Side-chain requirements for a nanobody against a Lachnospiraceae ubiquitin-like domain

A site where a β-strand runs beside a helix asks a binder to satisfy exposed backbone groups, cover nonpolar side chains and accommodate nearby charges all at once. Here that site belongs to a ubiquitin-like domain-containing protein from Lachnospiraceae. All structures and outcomes below are computed, and none has been tested experimentally.

Target sequence: MENIIVTVTDEAGHFSYDIEVSTKLEMNKLLNDIVEALNGYNPELFLNALRYEVVCIRTNRIIGSGDTLEDAGIWNGDILVLKRKESTYE

Starting nanobody: QVQLVQSGGGLVQAGGSLRLSCAASVRMNENSVMGWYRQAPGKQRELVADITSSDITKYADSGKGRFTISRDNAKNTVYLQMNRLKPEDTAVYYCHATYYGRVIVTAWGQGTQVTVSS

The two are predicted to dock like this:
Amino acid sequence: MENIIVTVTDEAGHFSYDIEVSTKLEMNKLLNDIVEALNGYNPELFLNALRYEVVCIRTNRIIGSGDTLEDAGIWNGDILVLKRKESTYE
Amino acid sequence: QVQLVQSGGGLVQAGGSLRLSCAASVRMNENSVMGWYRQAPGKQRELVADITSSDITKYADSGKGRFTISRDNAKNTVYLQMNRLKPEDTAVYYCHATYYGRVIVTAWGQGTQVTVSS
């Protein structure tokens, strides 16, 4: 099992945290774990995993919900941005 | 945003003392640890001392017996008292707050230079 440290931030730069994460988990599970941890750490964030997609700054690509960090070629020290999805509601 | 604001540090002669402070914008909880790492030029960042929300402490061998970590719950602040400083203690000291959940989340302070002259 391989863990790396990445920096997770939002688009507006309201937060920035180093997060040690497994490269083997699918992004949908990993994003849920990240959001749960961030909301617990700073309850003022009120993040909802369903509203975000994850973009790696270095590759400028969205990491697919079924992909792992390994599949997406994410390296230790990469910056992952939680980017709001466009609304699916009217 | 979680912020760790450091104060203290500076230049001191060998044998002297310094006290570092680190104020957090959020409270520690039972899954969190605060503490200090340091990084000297050309070296990796290394642990100095950690403290839990239950006041359990951990010290690296390099500072054992000379450094004391403590915290003030009311102020969400941790302190590192460094006594009998040596030139080898010269480094940038970084406060951290780490949450141990399903993923490990770390926030870092801005860093403060400690320089110990001989």
């Amino acid at each position: 099992m391989e863990n790396i440290i990445v920096t997770v931030t939002d688009e507006a730069g309201h937060f920035s945290y180093d997060i040690e994460v497994s490269t083997k988990l699918e992004m949908n599970k990993l994003l849920n774990d990240i959001v749960e941890a961030l909301n617990g750490y700073n309850p003022e964030l009120f993040l909802n995993a369903l509203r975000y997609e994850v973009v790696c700054i270095r590759t400028n690509r969205i990491i697919g919900s079924g992909d792992t960090l390994e599949d997406a070629g994410i390296w230790n020290g990469d910056i992952l941005v939680l980017k709001r999805k466009e609304s699916t509601y009217e | 945003q979680v912020q760790l604001v450091q104060s203290g540090g500076g230049l001191v002669q060998a044998g002297g003392s310094l006290r570092l402070s680190c104020a957090a914008s959020v409270r520690m909880n039972e899954n969190s640890v605060m503490g200090w790492y340091r990084q000297a030029p050309g070296k990796q960042r290394e642990l100095v001392a950690d403290i839990t929300s239950s006041d359990i402490t951990k010290y690296a061998d390099s500072g054992k017996g000379r450094f004391t970590i403590s915290r003030d719950n009311a102020k969400n602040t941790v302190y590192l008292q460094m006594n009998r400083l040596k030139p080898e203690d010269t480094a940038v000291y970084y406060c951290h707050a780490t949450y141990y959940g399903r993923v490990i989340v770390t926030a870092w302070g801005q860093g403060t230079q400690v320089t110990v002259s001989s």

Numbering is sequential along each chain, rather than following an antibody scheme. The nanobody's CDR3 loop pairs with the target strand at D18 and E20 and reaches the helix spanning target D33 to Y41. Each trial mutates the parent sequence, meaning the best design so far.

Trial 1 is R102→L/V105→H. Binder R102 touches target D33 and forms a salt bridge with E36, while V105 sits against target Y17, I19, L38 and Y41. The predicted effect is negative. No reliable pose emerges, perhaps because a charge pair disappears and a polar ring enters a nonpolar pocket.

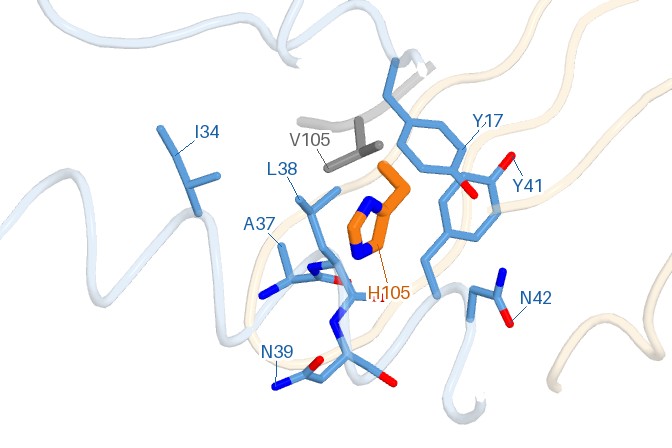
V105→H near target Y17, L38 and Y41, with the old side chain gray, the new one orange and target residues blue. The close-ups each come from a single predicted structure, whose polar contacts are dashed; the text follows the consensus of the predictions, so the two can differ.

Trial 2, N29→Y/Y99→E, changes a CDR1 residue that grazes target G40 and a ring resting on target A37 and Y41. The modelled interaction gets weaker, and its geometry is uncertain. Glutamate is probably a poor cover for that uncharged surface.

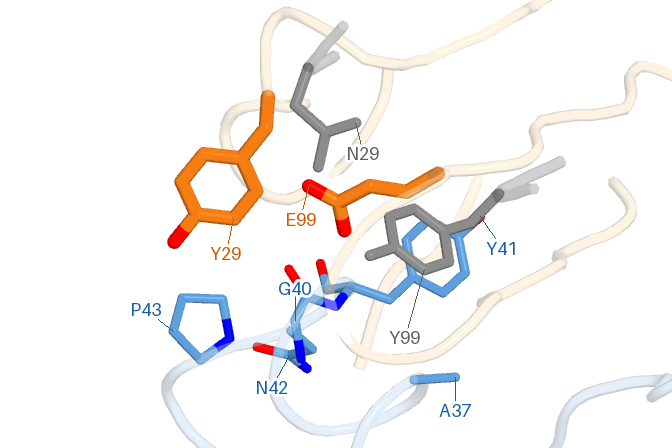
N29→Y/Y99→E near target A37, G40 and Y41.

In trial 3, V105→N/T106→R replaces the pocket valine and a threonine whose backbone hydrogen-bonds to that of target D18. This is expected to hurt. The complex is not reliably placed, and burying asparagine's amide is a plausible cost.

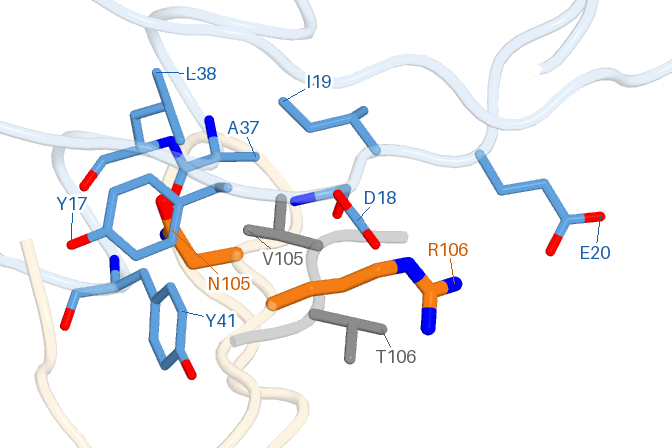
V105→N/T106→R near target Y17, D18 and I19.

Trial 4 tests V103→R/V105→M, altering the pocket valine and another that contacts target I19, V21 and D33. The result is a predicted loss. With no dependable pose, one can only infer that these longer side chains crowd spaces suited to compact ones.

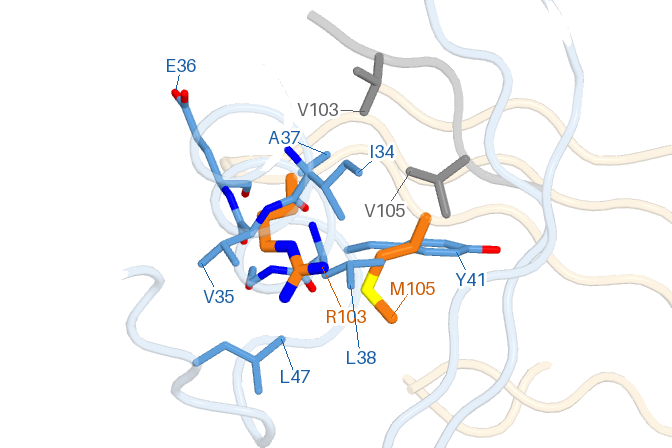
V103→R/V105→M near target I34, L38 and Y41.

Trial 5, R102→I/T106→S, replaces the partner of target E36 and the threonine paired with target D18. The predicted effect is negative, and the pose is unresolved. Serine can keep a backbone bond, so the missing charge is the likelier cause.

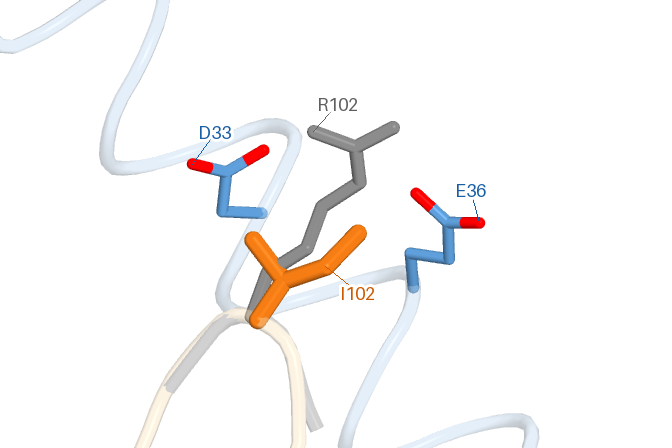
R102→I near target D33 and E36.

Trial 6 makes R102→D/V105→L, again at the salt bridge and the nonpolar pocket. The pair is expected to hurt. No clear binding mode appears; aspartate may be repelled by target D33 and E36, and leucine may fit differently from valine.

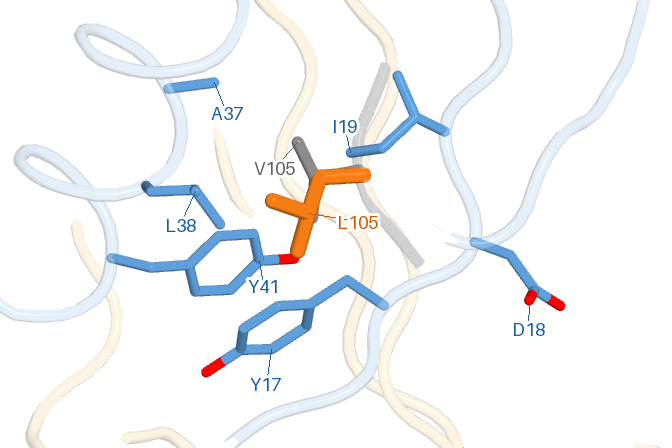
V105→L near target Y17, I19, L38 and Y41.

In trial 7, A97→G/I104→L, the alanine's backbone bonds to target Y41, while the isoleucine lies against target E20 and pairs with its backbone. The modelled interaction weakens, leaving no trustworthy pose. Glycine's flexibility and the loss of β-branching (a fork at the first side-chain carbon) could each loosen the loop.

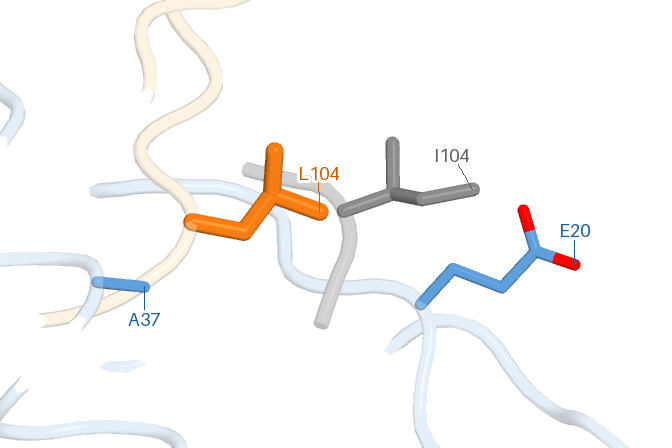
I104→L near target E20.

Trial 8 is R102→K alone, at the position facing target D33 and E36. Here there is a predicted gain. Lysine keeps the salt bridge and D33 contact and also packs against E36, although binder V103 loses touch with target V21. The smaller charged group may fit this acidic patch better. The mutation is carried forward.

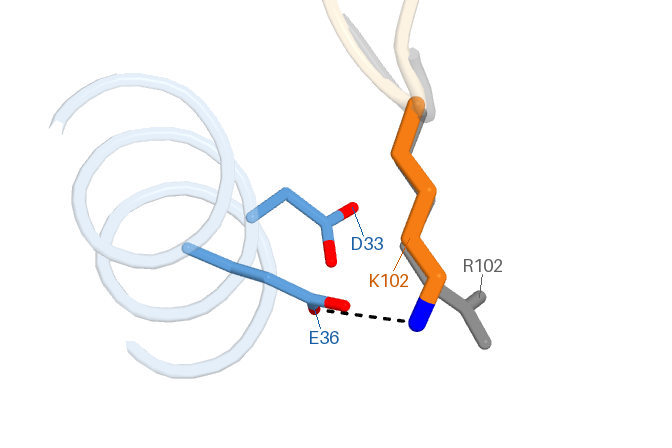
R102→K near target D33 and E36.

Trial 9, T98→Y/V103→Y, replaces a residue that only brushes target Y41 and the valine now touching target I19, D33 and I34. A large loss is predicted. The pose is undetermined, but a ring at 103 may be too bulky to fit between strand and helix.

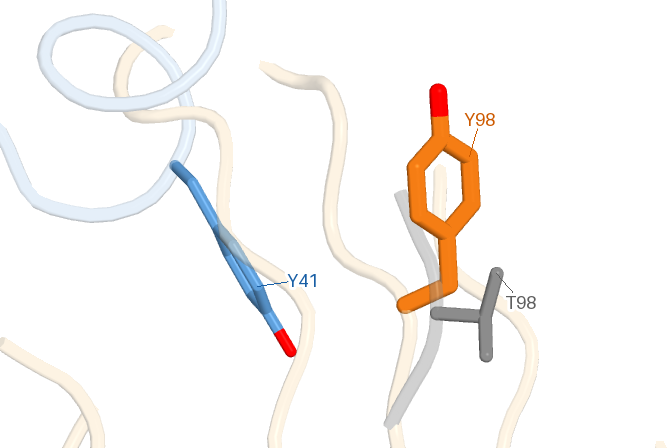
T98→Y near target Y41.

Trial 10 introduces V105→I/A107→S, changing the pocket valine and an alanine lying on target Y17 and Y41. The modelled interaction gets stronger. Isoleucine keeps valine's contacts and also reaches target A37, while serine hydrogen-bonds to Y41. Binder Y99 gains target G40, and V103 regains target V21. Fuller packing and the new bond may both contribute, and both mutations join the parent sequence.

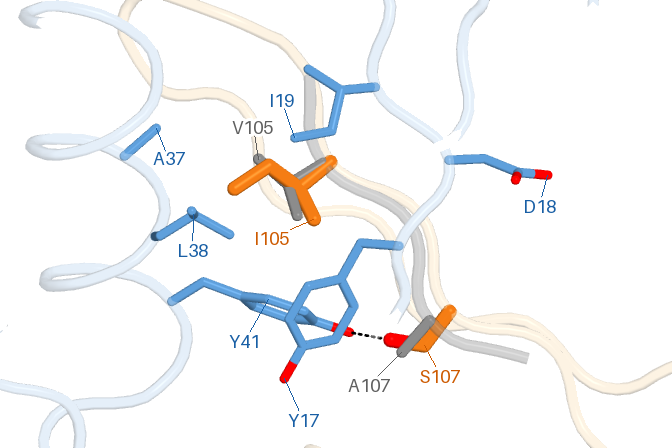
V105→I/A107→S near target Y17, A37 and Y41.

Trial 11, S32→M/G101→Y, alters a CDR1 and a CDR3 position with no steady target contact. The predicted effect is positive. Methionine settles on target Y41 and tyrosine on target E36. The added coverage apparently outweighs lost contacts of binder Q1, A97 and V103 with target F15, Y41 and D33, respectively. Both mutations are kept.

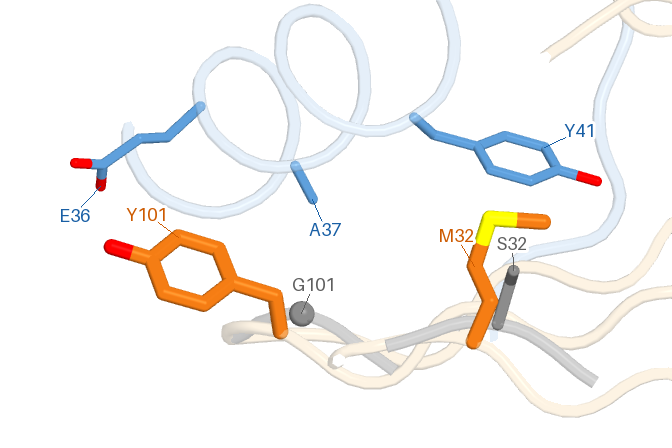
S32→M/G101→Y near target E36 and Y41.

Trial 12 is A97→V/I105→L. The alanine now scarcely meets target Y41, and the isoleucine fills the pocket out to target A37. This is expected to hurt considerably. Valine packs against Y41, but leucine misses A37, and binder V103 trades target I34 for D33. As in trial 6, losing β-branching at 105 may matter, though these modest contact changes hardly explain so large an effect.

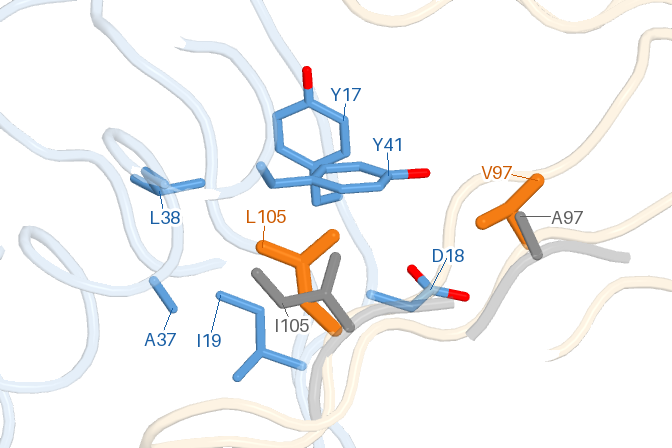
A97→V/I105→L near target Y17, A37 and Y41.

Trial 13, Y101→S/S107→A, removes the ring on target E36 and the hydroxyl bonded to target Y41. The modelled interaction gets weaker. S101 touches target A37 instead, and A107 rests on target Y17 and Y41. Restored hydrogen bonds from binder A97 to Y41 and W108 to target D18 seem insufficient compensation.

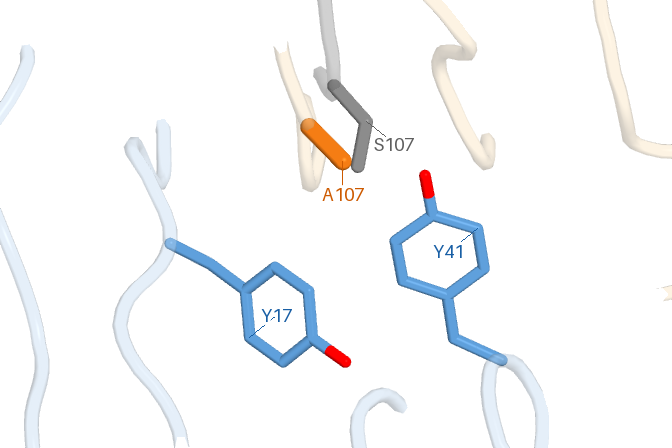
S107→A near target Y17 and Y41.

Trial 14 makes only V103→T, where valine contacts target I19, V21 and I34. The predicted effect is strongly negative, with no convincing pose. Threonine nearly matches valine in shape, so the likely cost is placing a hydroxyl among nonpolar side chains.

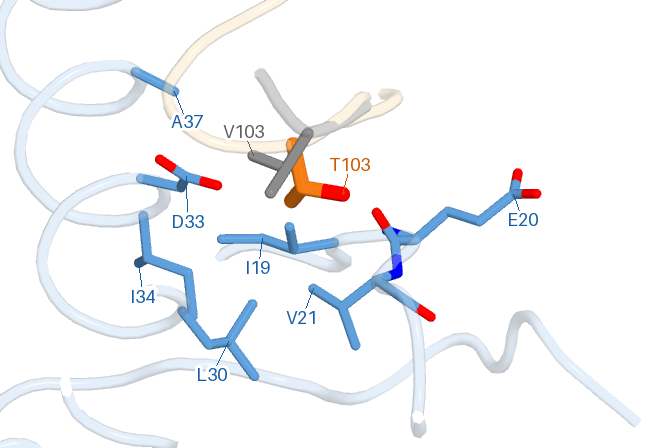
V103→T near target I19, V21 and I34.

Trial 15, K102→R/S107→A, replaces the lysine bridging to target E36, close to the like-charged target K29, and the serine bonded to target Y41. A large predicted loss follows. Arginine, also near K29, bridges to D33 instead, and alanine bonds to Y41 through its backbone. The direction agrees with trials 8 and 13, but the contacts do not account for the size.

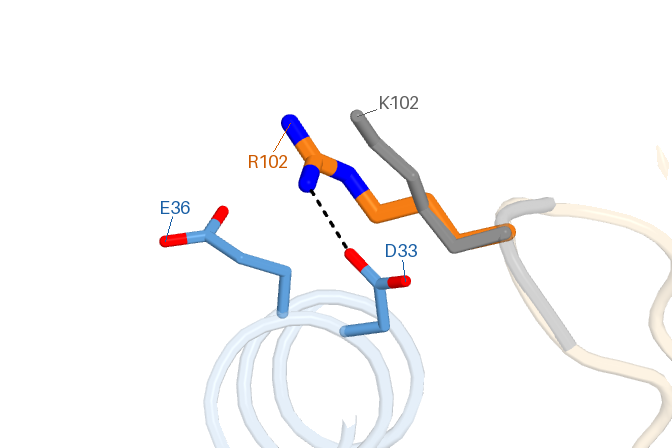
K102→R near target D33 and E36.

In trial 16, V103→D alone replaces the valine enclosed by target I19, V21 and I34. The modelled interaction becomes much weaker, and no pose is credible. Burying a carboxylate near target D33 is probably costly, consistent with the threonine result.

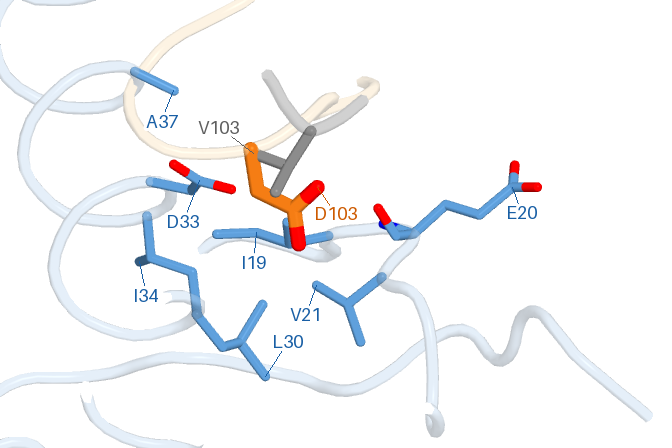
V103→D near target I19, V21, D33 and I34.

Trial 17, Y99→I/I104→E, changes the ring covering target A37, G40 and Y41 and the residue paired with target E20. The pair is expected to hurt badly. The arrangement is uncertain, but isoleucine offers less surface than tyrosine, and glutamate may repel E20.

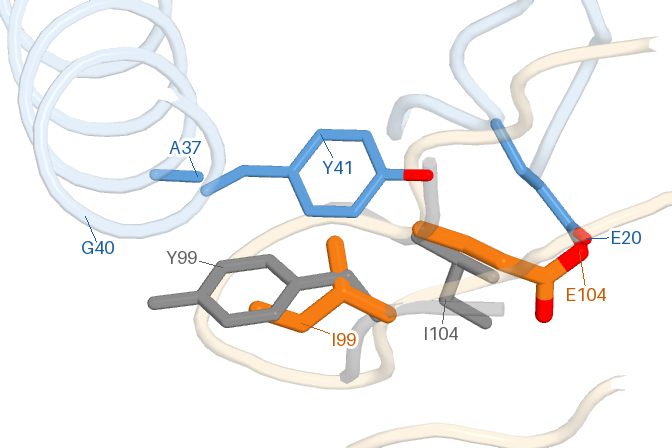
Y99→I/I104→E near target E20, A37 and Y41.

Trial 18 is I104→R/I105→Y, replacing the isoleucines against target E20 and in the pocket. The predicted loss is large, and the nanobody finds no dependable placement. Arginine could in principle pair with E20, but tyrosine may overfill the pocket, and both mutations remove β-branching.

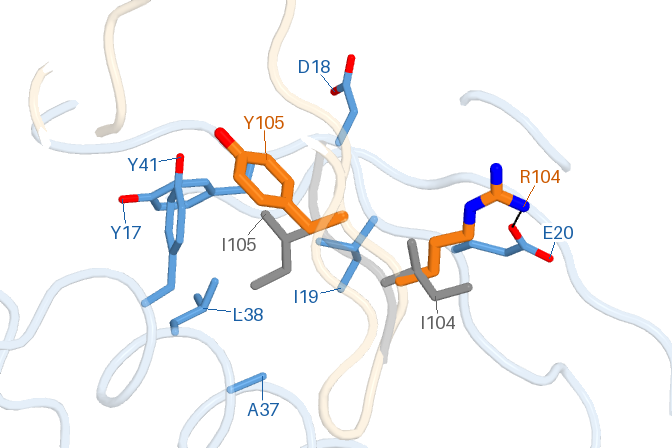
I104→R/I105→Y near target Y17, E20, L38 and Y41.

The best design comes from trial 11 and carries S32→M/G101→Y/R102→K/V105→I/A107→S. Its interface is modelled with confidence, and its predicted interaction is far stronger than that of the starting nanobody.

Final sequence: QVQLVQSGGGLVQAGGSLRLSCAASVRMNENMVMGWYRQAPGKQRELVADITSSDITKYADSGKGRFTISRDNAKNTVYLQMNRLKPEDTAVYYCHATYYYKVIITSWGQGTQVTVSS

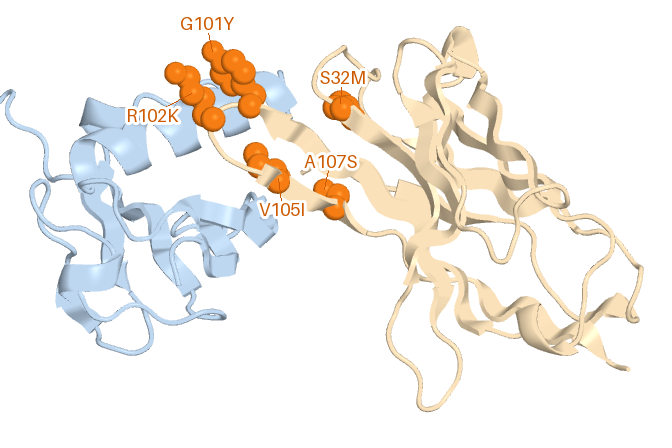
The final complex, with the target pale blue, the binder pale orange and mutated side chains as orange spheres.

The predictions favor a binder that pairs its backbone at 104 and 106 with target E20 and D18, and sets compact, nonpolar, β-branched side chains between strand and helix. Valine suits 103, against target I19, V21 and I34, and isoleucine suits 105, against target Y17, I19, A37, L38 and Y41. At 102, lysine is preferred to arginine for the acidic patch around target E36. Around this core, the favored design has tyrosines at 99 and 101 covering the helix, with binder M32 and S107 engaging target Y41.

The predictions argue against polar or bulky residues at 103 and 105, leucine at 105, loss of the positive charge at 102, and replacement of Y99 or I104. Only the preference for lysine over arginine at 102 and the rejection of threonine and aspartate at 103 rest on single mutations; the rest is inferred from pairs.